# Reshaping a minibinder against a DUF2849 domain-containing protein

Let's begin on the surface our binder covers. The target is a bacterial DUF2849 domain-containing protein, and this patch is mostly loops, with a leucine and a glycine set among aspartates and asparagines. It offers nonpolar spots to rest against, alongside negative charges and hydrogen-bonding groups.

Here is the target: MTTEKGKALTANRLDDGLVVFLTRSGDWSPRIDDAAVAQEAEAASALEARGHAAEAGNLVTDAYLIDVERVDGRVRPSHIRERIRTLGPTVRTDLGKQAEGAGGGFQATAP

And here is our starting minibinder, 93 residues long: SNYPPDVFIRPPGTDYEYPVISEKDKKELRRLGIEVAKSRSPTLIRKLKNLGKKVVGLDSDDASVKLNPKGTMAAIIVPVGSHGKVLIFINLQ

In silico complex, binder last:
Amino acid sequence: MTTEKGKALTANRLDDGLVVFLTRSGDWSPRIDDAAVAQEAEAASALEARGHAAEAGNLVTDAYLIDVERVDGRVRPSHIRERIRTLGPTVRTDLGKQAEGAGGGFQATAP
Amino acid sequence: SNYPPDVFIRPPGTDYEYPVISEKDKKELRRLGIEVAKSRSPTLIRKLKNLGKKVVGLDSDDASVKLNPKGTMAAIIVPVGSHGKVLIFINLQ
């Protein structure tokens, strides 16, 4: 078991409000495993600058660095608050209009 | 999968402050958001900012409104303290 620590740049994508992560290619992914991970201060500052540029273009908002760790080949935020944020509302509540999760029923797939 | 809600919040953390928005306020946020997207009126933008601050119980001079380039989503960004933000997303569709 290995734990590698670093920083990733997260934000909310304006198109859908999803939590996203800045990747090495400079695009944004909702999967934290795709995040660019900076292990040094200069690299972390570079991620932050790129995040702010994307904010200026209204692609994302609330861009900021978070501490992350790689545990057993997967990336996750080190702080519980950020882990909850990354999983989004579906971790807290699965409140679909369909009765599939809460009552054991299901909604037909065709509209 | 569920369609996006009409209005939703991204707080800085789920275990610190979790604002609850009444259905009345969600409807008004959406109404104002749609009008802002259509007109870009500074008066309506200010009204939308003020309602967002009221809903989350904050009085920040630095609140802002952003529209995505497609015009399908609005966000009200309300600073909290020195480094946090509450985000209110409004589905304009």

All structures and outcomes here are inferred from computed predictions, not measured.

At the start, binder Phe8, Met73, Leu87 and Phe89 together cover target Asn12, Leu14, Gly17 and Thr61. Binder Asn68 and Lys70 hold target Asp15, while binder Lys66, Leu67 and Pro69 gather around target Asn58. We compare each variant with the best design so far, the reference.

## Tyr3→Phe, Phe8→Leu, Pro12→Gln and Lys66→Leu

Our model suggests that these replacements together hardly affect recognition of the target. Binder Gln12 gains a hydrogen bond to target Arg85, but Leu66 gives up lysine's contacts with target Glu55 and Asn58. Gains and losses may cancel, and we keep the starting design.

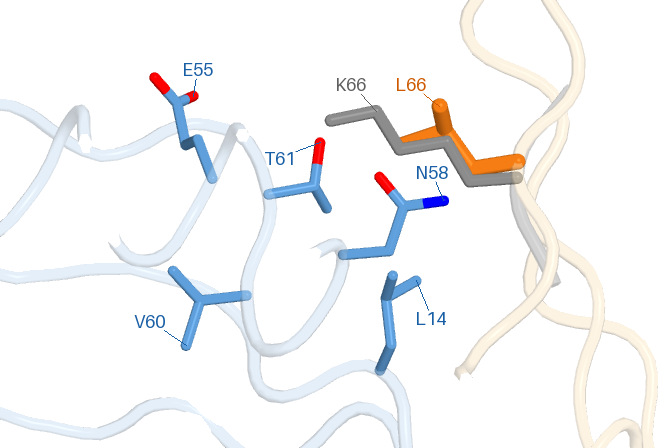
Lys66→Leu, with the old side chain gray, the new one orange, and target residues including Leu14, Glu55 and Asn58 blue. In every panel, a dashed line is a polar contact in that particular model; a bond that most other predictions lack is treated as absent in the text.

## Lys70→Arg

Once Lys70→Arg is in the sequence, affinity is expected to be about unchanged. Arginine keeps the positive charge yet loses the salt bridge to target Asp15, so that bridge may be dispensable. The reference stays.

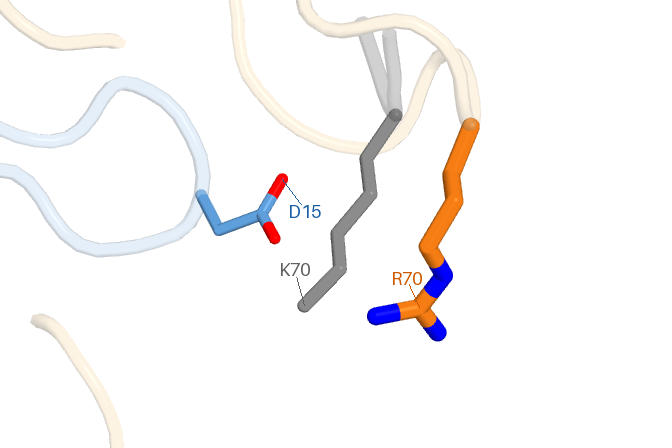
Lys70→Arg beside target Asp15.

## Tyr3→Gln, Lys66→His, Asn68→Tyr and Pro69→Asp

This set leaves predicted affinity greatly diminished. Binder Lys66, Asn68 and Pro69 normally meet target Leu14, Asp15, Glu55 and Asn58. The variant cannot be placed reliably, so we drop it without blaming any one replacement.

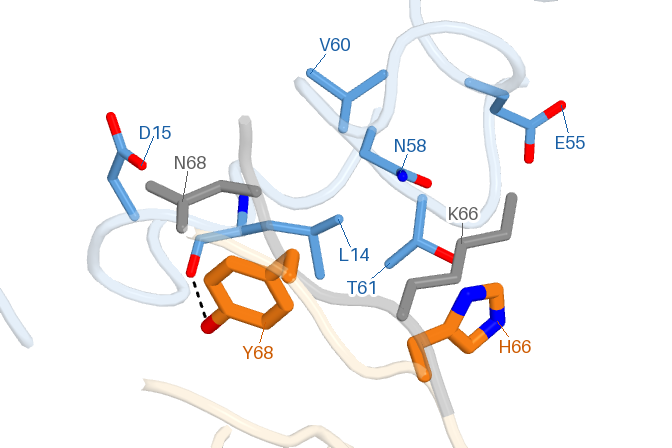
Asn68→Tyr and Lys66→His near target Leu14, Asp15, Glu55 and Asn58.

## Asp15→Ser, Asn68→Arg, Lys85→Arg and Leu87→Phe

Against the reference, this variant loses heavily on predicted affinity. It alters the binder's partners for target Asp15, Asn12, Thr61 and Asp62 all at once. Larger side chains may fit poorly here, but we have no trustworthy arrangement to inspect.

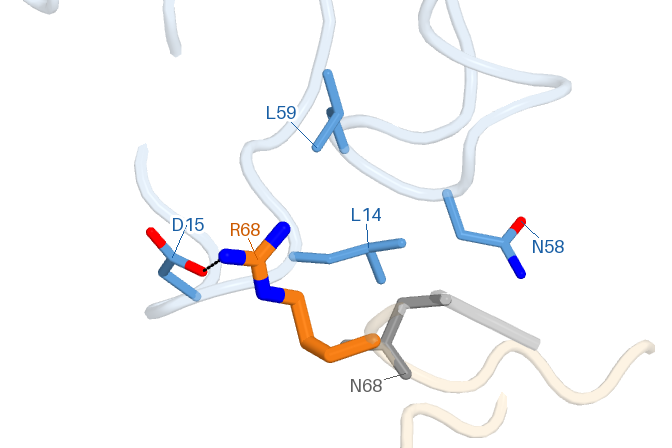
Asn68→Arg near target Leu14, Asp15, Asn58 and Leu59.

## Gly13→Arg

Predicted affinity after Gly13→Arg is improved. The binder's loop glycine only grazes target Arg81. Arginine forms a salt bridge with target Asp62, lies against Tyr64 and makes a backbone hydrogen bond to Arg81. As the binder shifts, its own Asp15 also pairs with target Arg81.

A long, positive side chain plausibly suits an acid beside an aromatic ring. This becomes our reference.

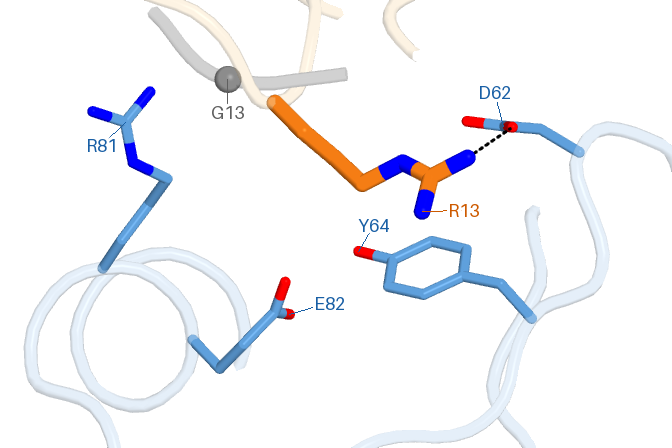
Gly13→Arg with target Asp62, Tyr64, Arg81 and Glu82.

## Ile9→Glu, Glu23→Met, Lys66→Thr and Lys85→Phe

The model suggests that this combination severely hinders recognition. In the reference, binder Lys66 bonds to the backbone of target Glu55, and Lys85 rests on target Asp62. Removing two positive charges near an acidic surface may hurt, though the new contacts are too uncertain to read. We leave it behind.

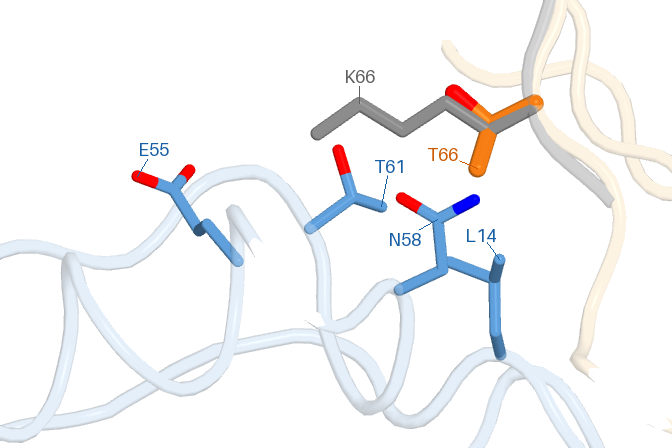
Lys66→Thr, overlaid on the earlier pose, near target Leu14, Glu55 and Asn58.

## Arg13→Trp

With Arg13→Trp in place, affinity is predicted to be lower. Tryptophan keeps none of arginine's contacts with target Asp62, Tyr64 and Arg81, and binder Asp15 loses its salt bridge too. Bulk alone seems insufficient, so arginine stays.

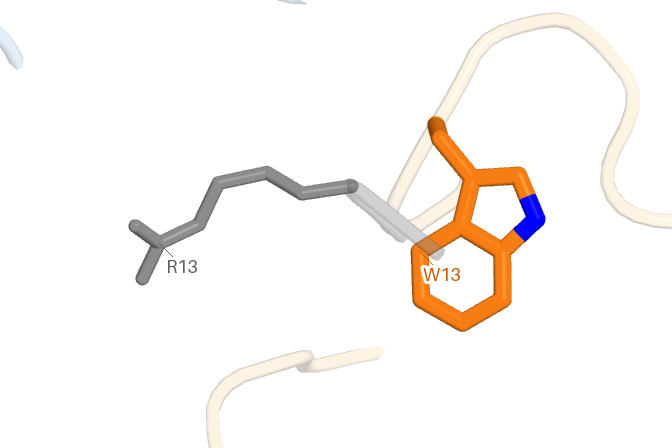
Arg13→Trp, with the old binder superimposed on the new pose.

## Tyr3→Leu

Tyr3→Leu leaves modelled affinity diminished. In the reference, this binder loop tyrosine touches target Asp16 and Leu18 and hydrogen-bonds to the Asp16 backbone. Leucine makes no lasting contact, perhaps for want of reach and a hydroxyl. We keep tyrosine.

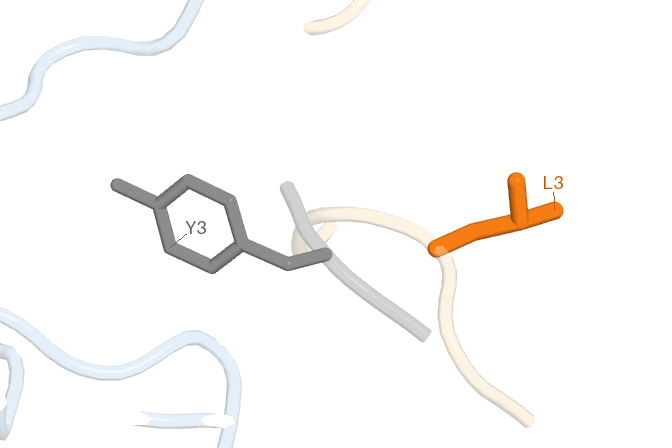
Tyr3→Leu, with the old binder laid over the new pose.

## Phe8→Trp

Against the reference, Phe8→Trp loses on computed affinity. Phenylalanine, on the binder's first strand, sits over target Gly17, where the lack of a side chain lets a ring approach the backbone. Tryptophan meets target Asp16 instead, and binder Tyr3 and Asp15 lose contacts. The larger ring may displace the binder, and we pass on it.

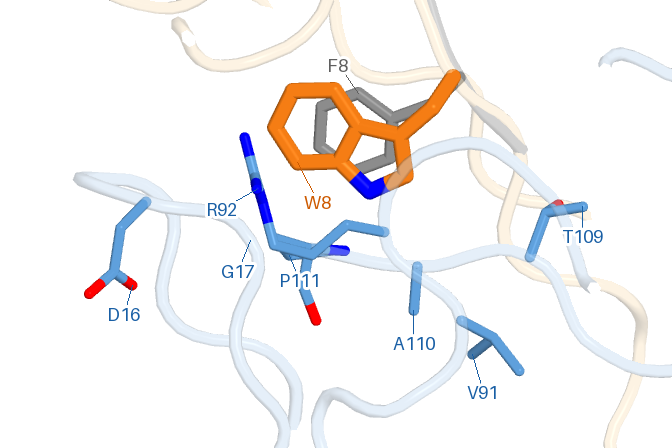
Phe8→Trp near target Asp16, Gly17, Val91 and Arg92.

## Asp15→Ala, Lys26→Arg, Asn68→Leu and Pro69→Ala

Expected affinity after these replacements is sharply reduced. They remove the binder side chains that pair with target Arg81, bond to target Asp15 and lean on target Asn58 and Leu59. No dependable complex emerges, and we cannot separate the effects.

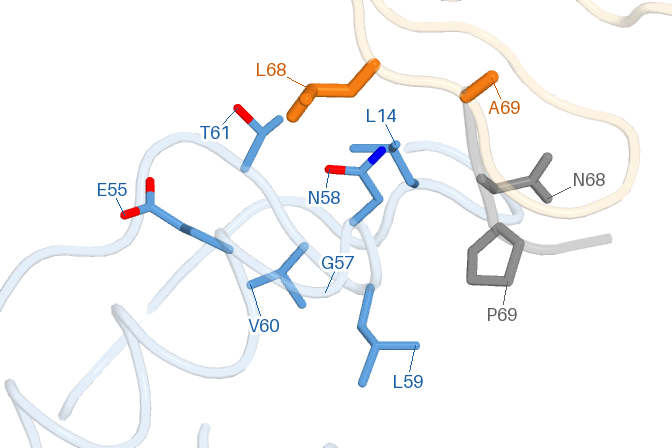
Asn68→Leu and Pro69→Ala, overlaid on the earlier pose, near target Leu14, Asn58 and Leu59.

## Tyr18→Glu

Our model suggests that Tyr18→Glu makes little difference to recognition. The binder's loop tyrosine touches target Arg92, while glutamate finds no regular partner. That contact apparently matters little, and the reference stands.

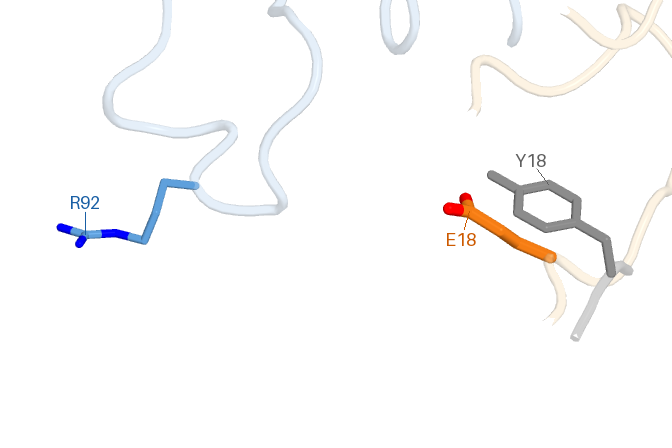
Tyr18→Glu beside target Arg92.

## Phe89→His

Once Phe89→His is in, predicted affinity is far lower. Phenylalanine, on the binder's fourth strand, spans target Leu14 and Gly17. Histidine retains only Gly17, and binder Tyr3 and Arg13 lose hydrogen bonds. A smaller, more polar ring probably covers the leucine poorly, so phenylalanine stays.

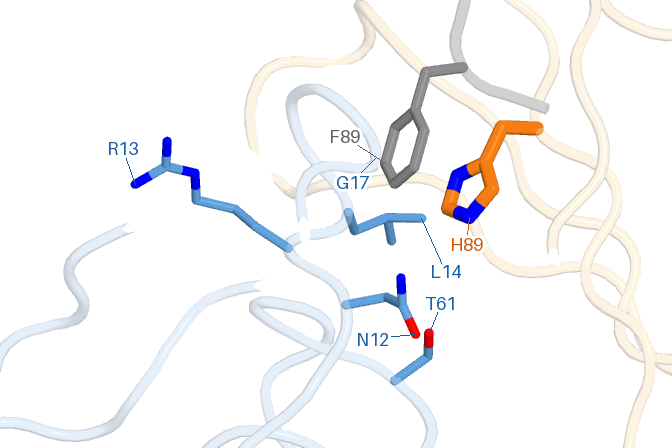
Phe89→His with target Asn12, Leu14, Gly17 and Thr61.

## Pro12→Ser

Pro12→Ser brings modelled affinity above that of the reference. Proline, on the binder's first strand, has no stable contact and cannot donate a hydrogen bond. Serine bonds to target Asp62, which also gains a salt bridge from binder Lys85. A small donor seems to suit this acid, and we carry it forward.

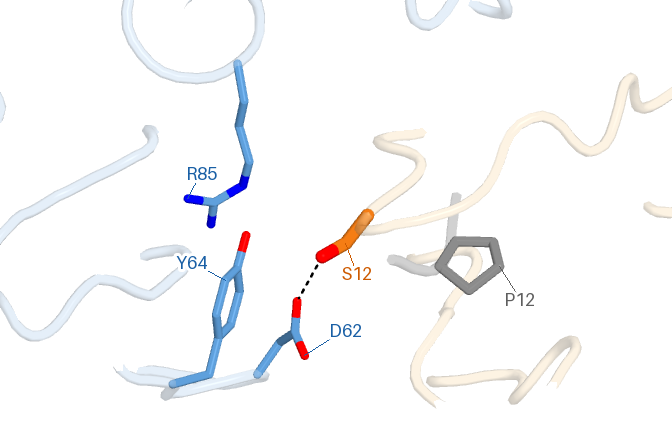
Pro12→Ser with target Asp62, Tyr64 and Arg85.

## Pro4→Leu, Pro11→Gln, Tyr18→His and Ser82→Lys

Against the reference, this variant wins on predicted affinity. Where neither proline has a steady partner, binder Leu4 now rests on target Asp16 and Gln11 brushes target Arg85. Binder His18 gives up a hydrogen bond to the backbone of target Gln107, and position 82 stays out of contact.

Added packing may help, including binder Ser12 against target Tyr64, but no replacement earns the credit alone. All four enter the reference.

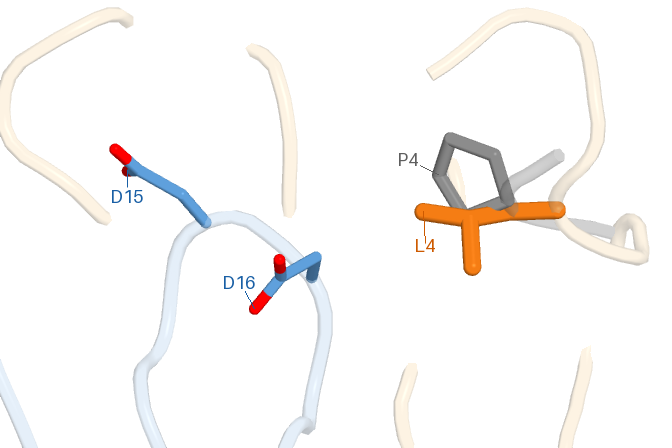
Pro4→Leu beside target Asp15 and Asp16.

## Ser12→Arg, Asn68→His, Lys70→Thr and Met73→His

The model suggests that this set strongly hinders recognition. Binder Arg12 gains a salt bridge to target Asp62 as binder Arg13 loses its own, and it sits near the like charge of target Arg85. Binder positions 68 and 70 lose their bonds to target Asp15, although His73 reaches that residue's backbone. Repulsion and lost bonds could both contribute, and we keep the reference.

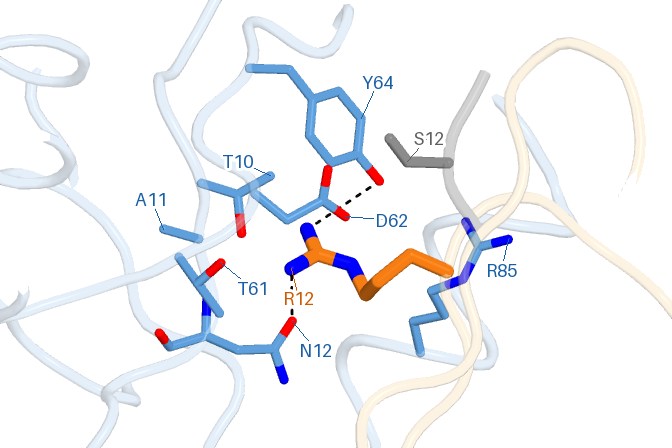
Ser12→Arg near target Asp62, Tyr64 and Arg85.

## Asn68→Val

With Asn68→Val alone, affinity is expected to be much lower. Valine, in this binder loop, still touches target Leu14 and Asp15, but its side chain cannot make asparagine's hydrogen bond to Asp15. We infer that covering this acid without bonding to it is costly. Asparagine stays.

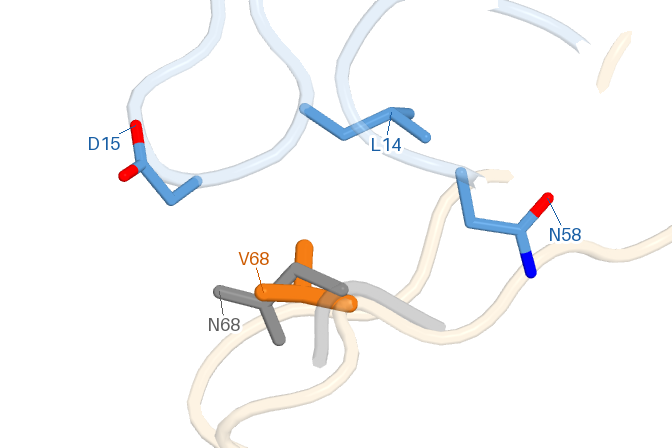
Asn68→Val, with the old binder placed on the new pose, near target Leu14, Asp15 and Asn58.

## Leu67→Arg

Leu67→Arg roughly retains the reference's predicted affinity. This residue on the binder's second strand bonds to target Asn58 through its backbone, before and after, which probably explains the tolerance. We keep leucine.

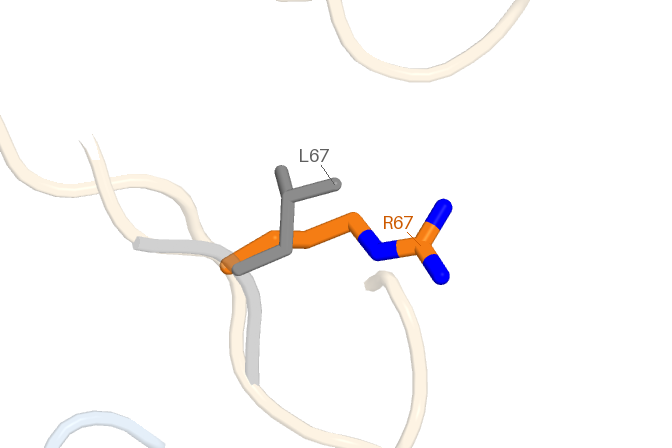
Leu67→Arg on the binder, seen close up.

## What this target asks of a binder

Our best design carries Pro4→Leu, Pro11→Gln, Pro12→Ser, Gly13→Arg, Tyr18→His and Ser82→Lys. It is predicted to bind far better than the start, with a confidently modelled interface.

Here is its sequence: SNYLPDVFIRQSRTDYEHPVISEKDKKELRRLGIEVAKSRSPTLIRKLKNLGKKVVGLDSDDASVKLNPKGTMAAIIVPVGKHGKVLIFINLQ

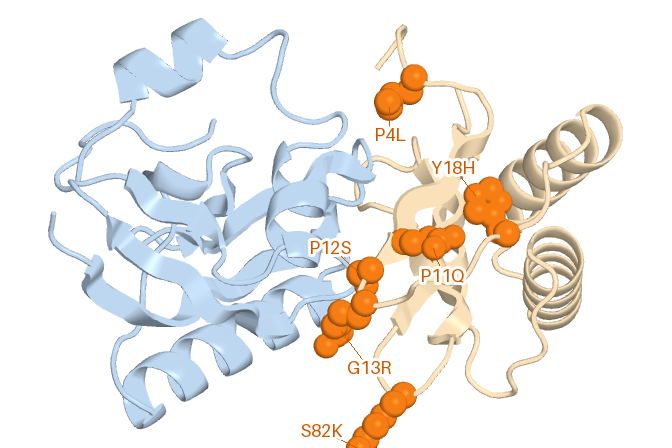
The whole final complex, with the target pale blue, the binder pale orange and side chains that differ from the start as orange spheres.

So what do the predictions favor? Over target Leu14 and Gly17, they favor phenylalanine at binder positions 8 and 89. Around target Asp62 and Tyr64, they favor a small hydrogen-bond donor at binder position 12 and arginine at 13, with binder Lys85 and Leu87 alongside and binder Asp15 facing target Arg81. Against target Asp15, they favor asparagine at binder position 68: every variant that replaces it fares far worse, although only valine is tried alone.

Binder Leu4 and Lys66 also touch the target, but their individual worth is untested, while positions 18, 67 and 70 tolerate the single replacements we have seen. The predictions advise against tryptophan at binder position 8 or 13, leucine at 3, histidine at 89, and trading the hydrogen bond at 68 for nonpolar contact.